Target, a DUF2958 domain-containing protein from Bacteroidales: MELLTEEIISKFENHPIGSQAGKGLEAEVLVKYFNPCGAGTWLITEAEREGDDWRLFGFCHIFEWEWGYLMLSDLEAIQLPFGLTIERDLYTTKRYVRDFISTDK

Starting binder, a nanobody (VHH): EVQLVESGGGLVQPGRSLTLSCAASGFTFSDATMGWYRQAPGKQRELVAAIVGYLIKYADSVKGRFTISRDNAKNSIYLQMNSLRPEDTALYYCAAGDARRLSDDLYWGQGTQVTVSS

Modelled complex:
């Protein structure tokens, strides 16, 4: 699955690194990437071009939720079982980081 | 210890059907990413089908003829093989991934032989 589309590039260009500083869980999620095979969710809130790549910042979960940086190419390089790769969430209407991590009660 | 035990292979005529089963133990089945590979003599092992949550993936050569399914109560996956062809002759392996890791490592069964010949 392609991790980058023209729509996503537009969102990235409008939300450079630092653009949502201080928002915490109120930050807008530009794209959700996830491992379809299990652990791994990346809620991207800020991004910046770095050569032919993108430096991403977001709220990420493998073992625990944490804020951090990664390169788009790092996600593109992940190999998963059965020839699968990291995917984009195409179906959510959630918008803010708090919406993606909230428990239903 | 992870164990995968395949069954249901055999000798069948072209155009007939078989159902393969894989019983799994030694891990949390409902979280498992599972699938079927096959290896014909002199060829590399190739993906046939995978079931990953609600995602199902098939090799192009089996689409529309093979169906993968999962029964969590029996800790099993199945491969329904319809309209079998001589080219489907292979040793069929059950495989499982570890849902807790970002890894393409697989656990393997011992395989079950499927032979399609007239």
């Amino acid at each position: 699955m392609e991790l980058l589309t023209e729509e996503i590039i537009s969102k990235f260009e409008n939300h450079p690194i630092g653009s949502q500083a201080g928002k915490g869980l109120e930050a807008e999620v530009l794209v959700k990437y996830f491992n379809p095979c299990g652990a791994g969710t990346w809620l991207i809130t800020e991004a910046e071009r770095e050569g032919d790549d993108w430096r991403l910042f977001g709220f990420c979960h493998i073992f625990e939720w944490e804020w951090g940086y990664l390169m788009l190419s790092d996600l593109e390089a992940i190999q998963l079982p059965f020839g699968l790769t990291i995917e984009r969430d195409l179906y959510t209407t959630k918008r803010y980081v708090r919406d993606f991590i909230s428990t239903d009660k | 210890e992870v164990q995968l035990v395949e069954s249901g292979g055999g000798l069948v005529q072209p155009g007939r059907s078989l159902t393969l089963s894989c019983a799994a133990s030694g891990f949390t089945f409902s979280d498992a990413t599972m699938g079927w590979y096959r290896q014909a003599p002199g060829k590399q092992r190739e993906l046939v089908a995978a079931i990953v949550g609600y995602l199902i993936k098939y090799a192009d050569s089996v689409k529309g003829r093979f169906t993968i399914s999962r029964d969590n109560a029996k800790n099993s996956i199945y491969l329904q093989m319809n309209s079998l062809r001589p080219e489907d002759t292979a040793l069929y392996y059950c495989a499982a991934g570890d849902a807790r890791r970002l890894s393409d490592d697989l656990y393997w069964g011992q395989g079950t032989q499927v032979t399609v010949s007239s």

The site lay mostly on target loops, around Pro36 to Gly38 and Gln79 to Leu84 (each chain is numbered sequentially, not by an antibody scheme). Target Phe82 was surrounded by binder Thr33, Ala50 and Leu106 from the three complementarity-determining regions (CDRs), and by framework Tyr37 and Leu47. All structures were computed models, and all binding outcomes were predictions drawn from them, not measurements. Each step applied one or two replacements to the best design so far, called the reference.

## Step 1: Gly97His

In simulations of the complex, the Gly97His variant was predicted to bind more favorably than the starting design, and it became the reference. In CDR3, glycine had only grazed target Pro81 and Phe82, whereas histidine packed against Pro81, plausibly filling vacant space. Binder Leu55 also gained target Pro36 and Glu87, and binder Asp104 gained Pro81. Binder Val52 lost target Cys37 and Leu84, and binder Ala99 lost its backbone hydrogen bond with target Ala39.

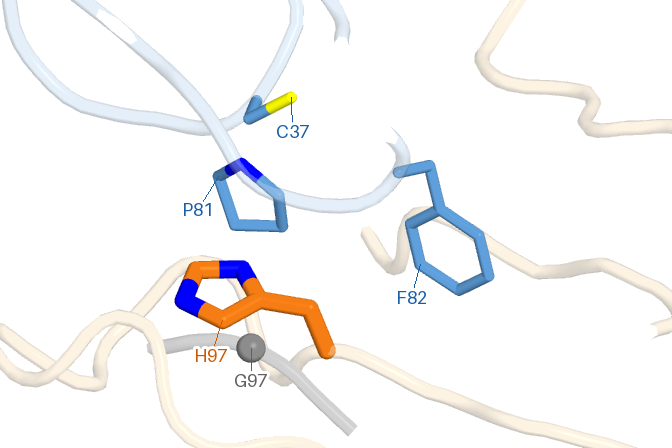
Gly97His, with the old residue in gray, the new side chain in orange and target Cys37, Pro81 and Phe82 in blue. Dashes in these pictures mark polar contacts in a single prediction; the description keeps to bonds found in a majority of the models.

## Step 2: Gly35Ala/Asp104Asn

The Gly35Ala/Asp104Asn variant's predicted grip was far looser than before, and the pair was dropped. In the reference, CDR1 Gly35 had lightly brushed target Phe82, and CDR3 Asp104 had rested on target Pro81. The variant could not be placed reliably on the target. An added methyl group may have crowded Phe82, but neither replacement was tested alone.

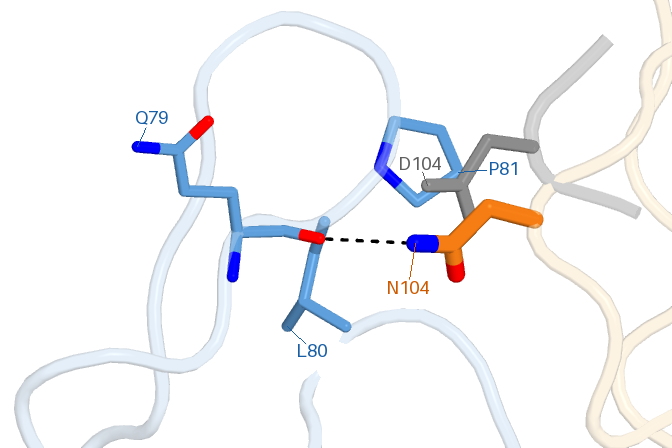
Asp104Asn beside target Gln79, Leu80 and Pro81.

## Step 3: Leu55Ile

With Leu55Ile, the nanobody was expected to bind more strongly, and this variant became the reference. The CDR2 leucine had contacted target Pro36, Leu84 and Glu87. Isoleucine exchanged Leu84 for Phe34, on a target strand, while binder Lys57 gained packing against target Gly83. Branching closer to the backbone may have fitted the same hydrophobic bulk better against the Phe34 and Pro36 rings.

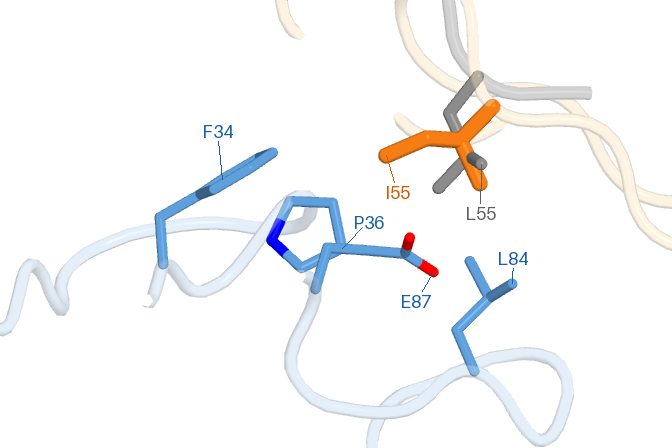
Leu55Ile with target Phe34, Pro36, Leu84 and Glu87.

## Step 4: Ala50Phe

Ala50Phe was likely a large setback and was not retained. The small CDR2 alanine had lain against target Phe82, and the variant yielded no dependable binding arrangement. A second aromatic ring probably competed for the space that Phe82 occupied.

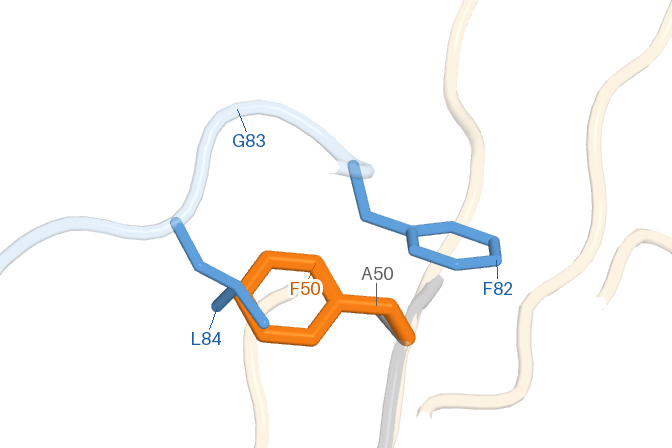
Ala50Phe, overlaid on the reference pose, with target Phe82, Gly83 and Leu84.

## Step 5: Thr33Phe

The modelled Thr33Phe variant bound far less favorably than the reference, which was kept. In CDR1, threonine had touched both target Cys37 and Phe82. The variant's position on the target was uncertain, but phenylalanine may have been too bulky for the space between these target loops.

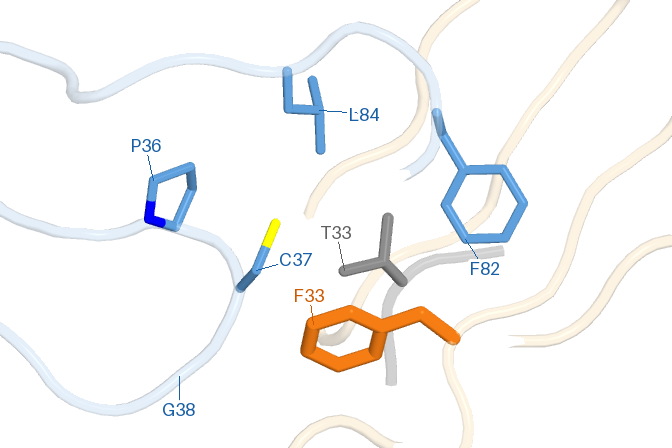
Thr33Phe with target Pro36, Cys37, Gly38, Phe82 and Leu84.

## Step 6: Val52Leu

The Val52Leu variant's computed hold on the target was much looser, and it was discarded. In the reference, this CDR2 valine sat against target Pro36. No trustworthy complex emerged with leucine, suggesting little tolerance for a longer, differently branched side chain.

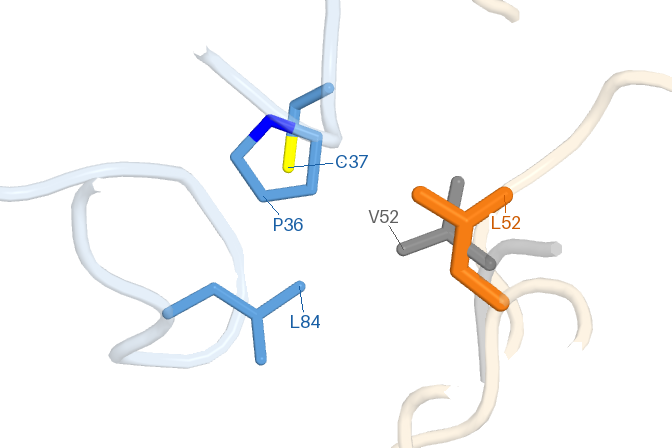
Val52Leu near target Pro36, Cys37 and Leu84.

## Step 7: Ala50Ile

Once edited by Ala50Ile, the nanobody was predicted to bind far less strongly, so alanine stayed. Isoleucine kept target Phe82 and reached Leu84, while binder His97 gained Phe82 and binder Lys57 formed a salt bridge with target Glu87. However, Lys57 lost its hydrogen bond to the target Gly83 backbone, binder Leu47 lost Phe82, and binder Thr33 lost target Cys37. As with phenylalanine, extra bulk probably disturbed the seating of Phe82, at a cost the new contacts did not repay.

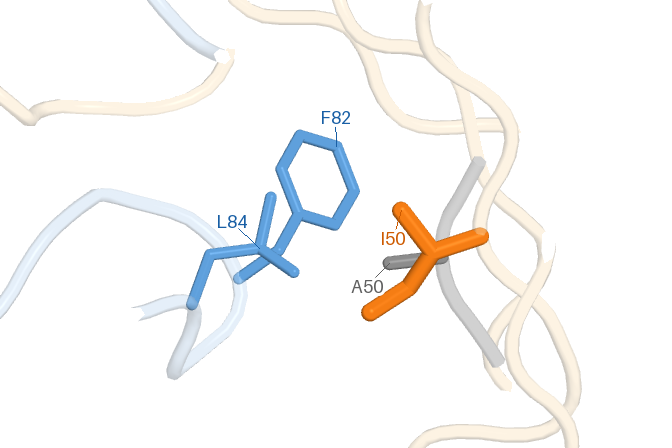
Ala50Ile with target Phe82 and Leu84.

## Step 8: Val52Phe

Val52Phe was predicted to be a major setback and was set aside. Valine had met target Pro36, whereas the phenylalanine variant could not be positioned with confidence. Together with the leucine result, this suggested that limited space mattered more here than added hydrophobic surface.

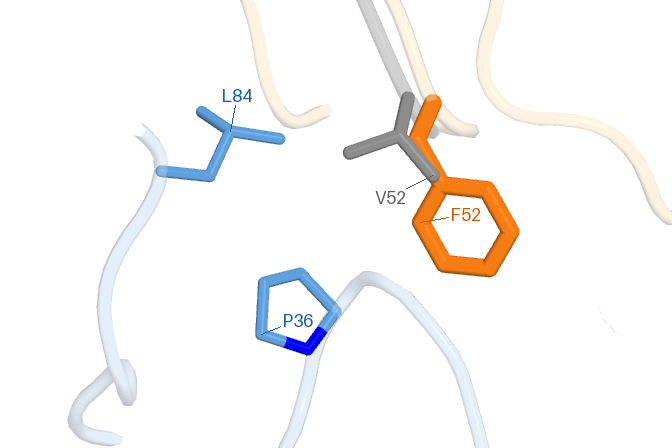
Val52Phe beside target Pro36 and Leu84.

## Step 9: Thr33Ile

In simulations, the Thr33Ile variant was predicted to bind far less favorably, leaving the reference unchanged. Isoleucine preserved threonine's contacts with target Cys37 and Phe82 and added Pro81, but binder Asp104 lost its own contact with that proline. This exchange hardly explained so large a penalty, although crowding would fit both isoleucine and phenylalanine.

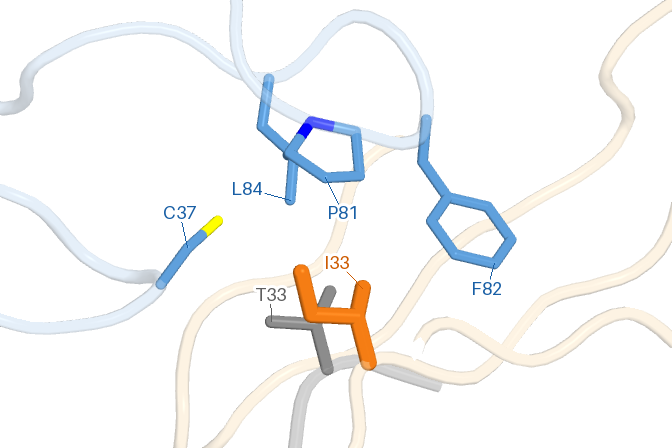
Thr33Ile with target Cys37, Pro81, Phe82 and Leu84.

## Step 10: Gly53Asp/Asp104Asn

The Gly53Asp/Asp104Asn variant's predicted grip was tighter than before, and both replacements entered the reference. CDR2 position 53 made no persistent target contact as either residue. At binder position 104, aspartate had touched target Pro81, while asparagine packed against both Leu80 and Pro81 and hydrogen-bonded to the target Gln79 backbone. Its amide can donate a hydrogen bond, which a carboxylate cannot, but the gain could not be assigned to either replacement alone. Tolerance of asparagine here pointed toward Gly35Ala as the problem in step 2.

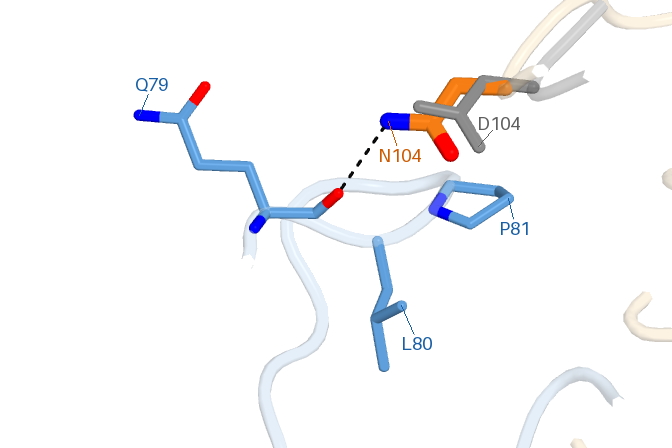
Asp104Asn with target Gln79, Leu80 and Pro81.

## Step 11: Ala96Ile

With Ala96Ile, binding was expected to be weaker, and the replacement was not kept. Both side chains at this CDR3 position made only glancing contact with target Phe82, so the contacts did not explain the decline.

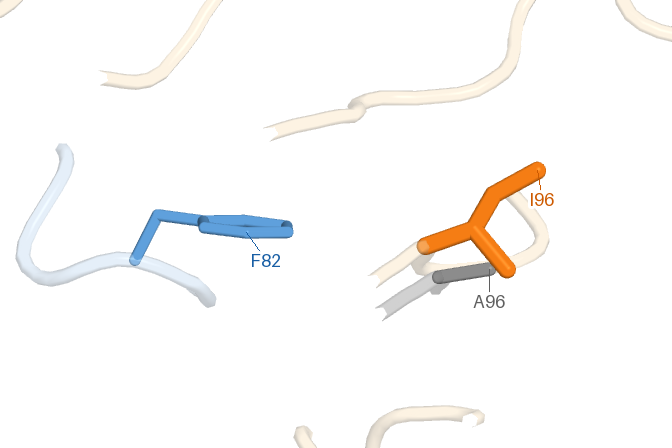
Ala96Ile near target Phe82.

## Step 12: Val52Thr/Asn104Val

Val52Thr/Asn104Val was likely a setback, and the reference stood. Binder Thr52 kept the packing against target Pro36 and added a hydrogen bond to its backbone. Binder Val104 still touched target Leu80 and Pro81 but, lacking a polar group, lost the bond to Gln79. Binder Tyr54 shifted from target Tyr91 to Pro36, and binder Thr33 lost target Cys37. The missing Gln79 bond may have contributed, though the two replacements were not separated.

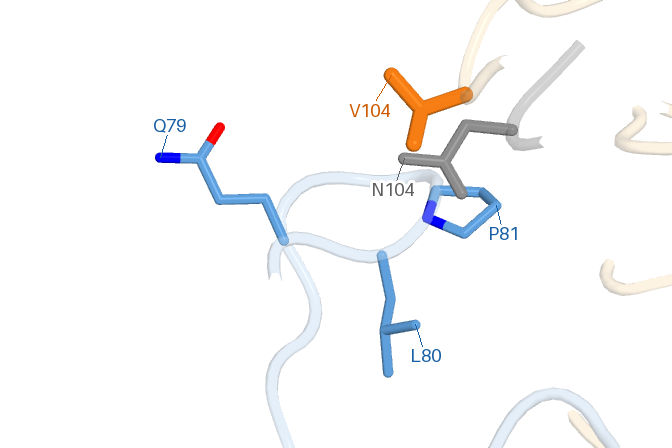
Asn104Val beside target Gln79, Leu80 and Pro81.

## Step 13: Gly35Met/Tyr54Phe

The Gly35Met/Tyr54Phe variant was computed to bind far less favorably than the reference and was dropped. Binder Gly35 had skimmed target Phe82, and CDR2 Tyr54 had leaned on target Tyr91. The variant gave no reliable complex. As in step 2, a side chain at position 35 may have obstructed Phe82, although loss of the tyrosine hydroxyl could also have mattered.

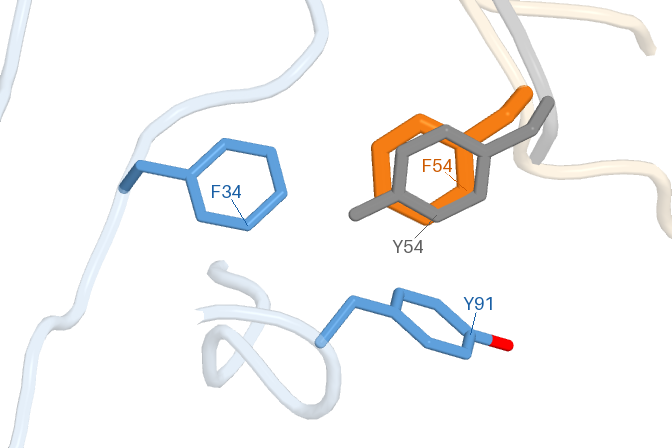
Tyr54Phe, overlaid on the reference pose, with target Phe34 and Tyr91.

## Step 14: Thr33Ala

The Thr33Ala variant's computed grip was about as tight as before, and threonine was retained. Alanine kept target Phe82 but gave up Cys37, so that contact appeared dispensable. Set beside the isoleucine and phenylalanine results, this suggested that small size mattered more at binder position 33 than the hydroxyl did.

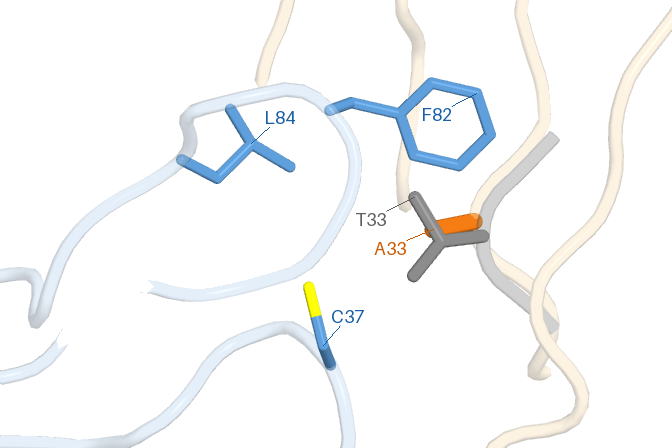
Thr33Ala with target Cys37, Phe82 and Leu84.

## Step 15: Ala99Val

Edited by Ala99Val, the nanobody was predicted to bind less strongly, and the reference was unchanged. This CDR3 residue only skirted target Cys37 and Gly38 in either form. Valine added no firm packing, and the cause of the decline was unclear.

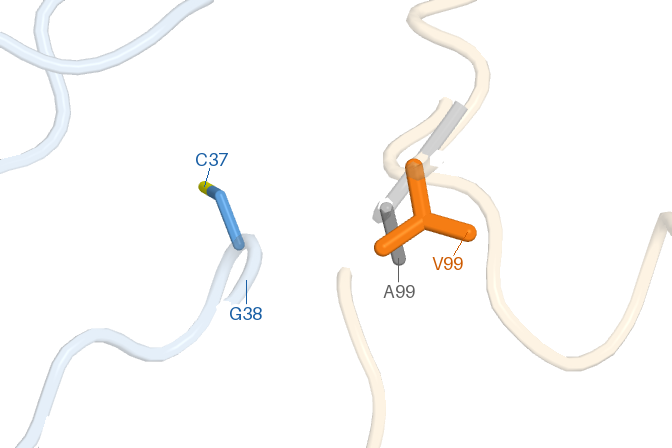
Ala99Val near target Cys37 and Gly38.

## Step 16: Tyr54Trp

Tyr54Trp was likely a setback and was not adopted. Tyrosine had packed against target Tyr91, whereas tryptophan lay against target Phe34 instead. The larger ring may have traded a useful aromatic contact for a surface that binder Ile55 already engaged.

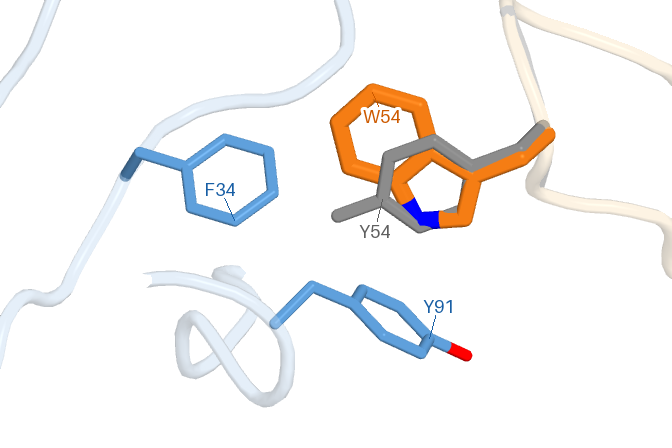
Tyr54Trp with target Phe34 and Tyr91.

## Final design and target preferences

The best design came from step 10 and carried Gly53Asp/Leu55Ile/Gly97His/Asp104Asn. It was predicted to bind far more favorably than the start, through a confidently modelled interface.

Final sequence: EVQLVESGGGLVQPGRSLTLSCAASGFTFSDATMGWYRQAPGKQRELVAAIVDYIIKYADSVKGRFTISRDNAKNSIYLQMNSLRPEDTALYYCAAHDARRLSNDLYWGQGTQVTVSS

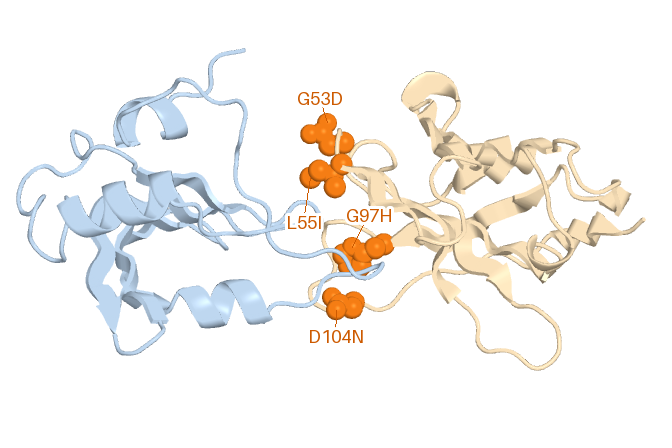
The whole final complex, with the target in pale blue, the binder in pale orange and side chains that differ from the start as orange spheres.

The predictions favored a binder that enclosed target Phe82 while leaving it room. Binder Tyr37, Leu47 and Leu106 supplied the larger hydrophobic surfaces, alongside the small Thr33, Ala50 and Ala95. Along the same target loop, the favored design placed binder His97 against Pro81 and used polar side chains to reach the backbone, with binder Asn104 bonding to Gln79 and binder Lys57 to Gly83. Around target Phe34 and Pro36, the models preferred the compact, branched hydrophobic residues Val52 and Ile55 on the binder, with its Tyr54 against target Tyr91.

The main thing to avoid was added bulk near target Phe82 and Pro36. Every enlargement tried at binder positions 33, 50 and 52 sharply weakened predicted binding, even where contacts were gained, as did both paired replacements that removed Gly35. Larger residues at binder positions 54, 96 and 99 were also disfavored, though less severely.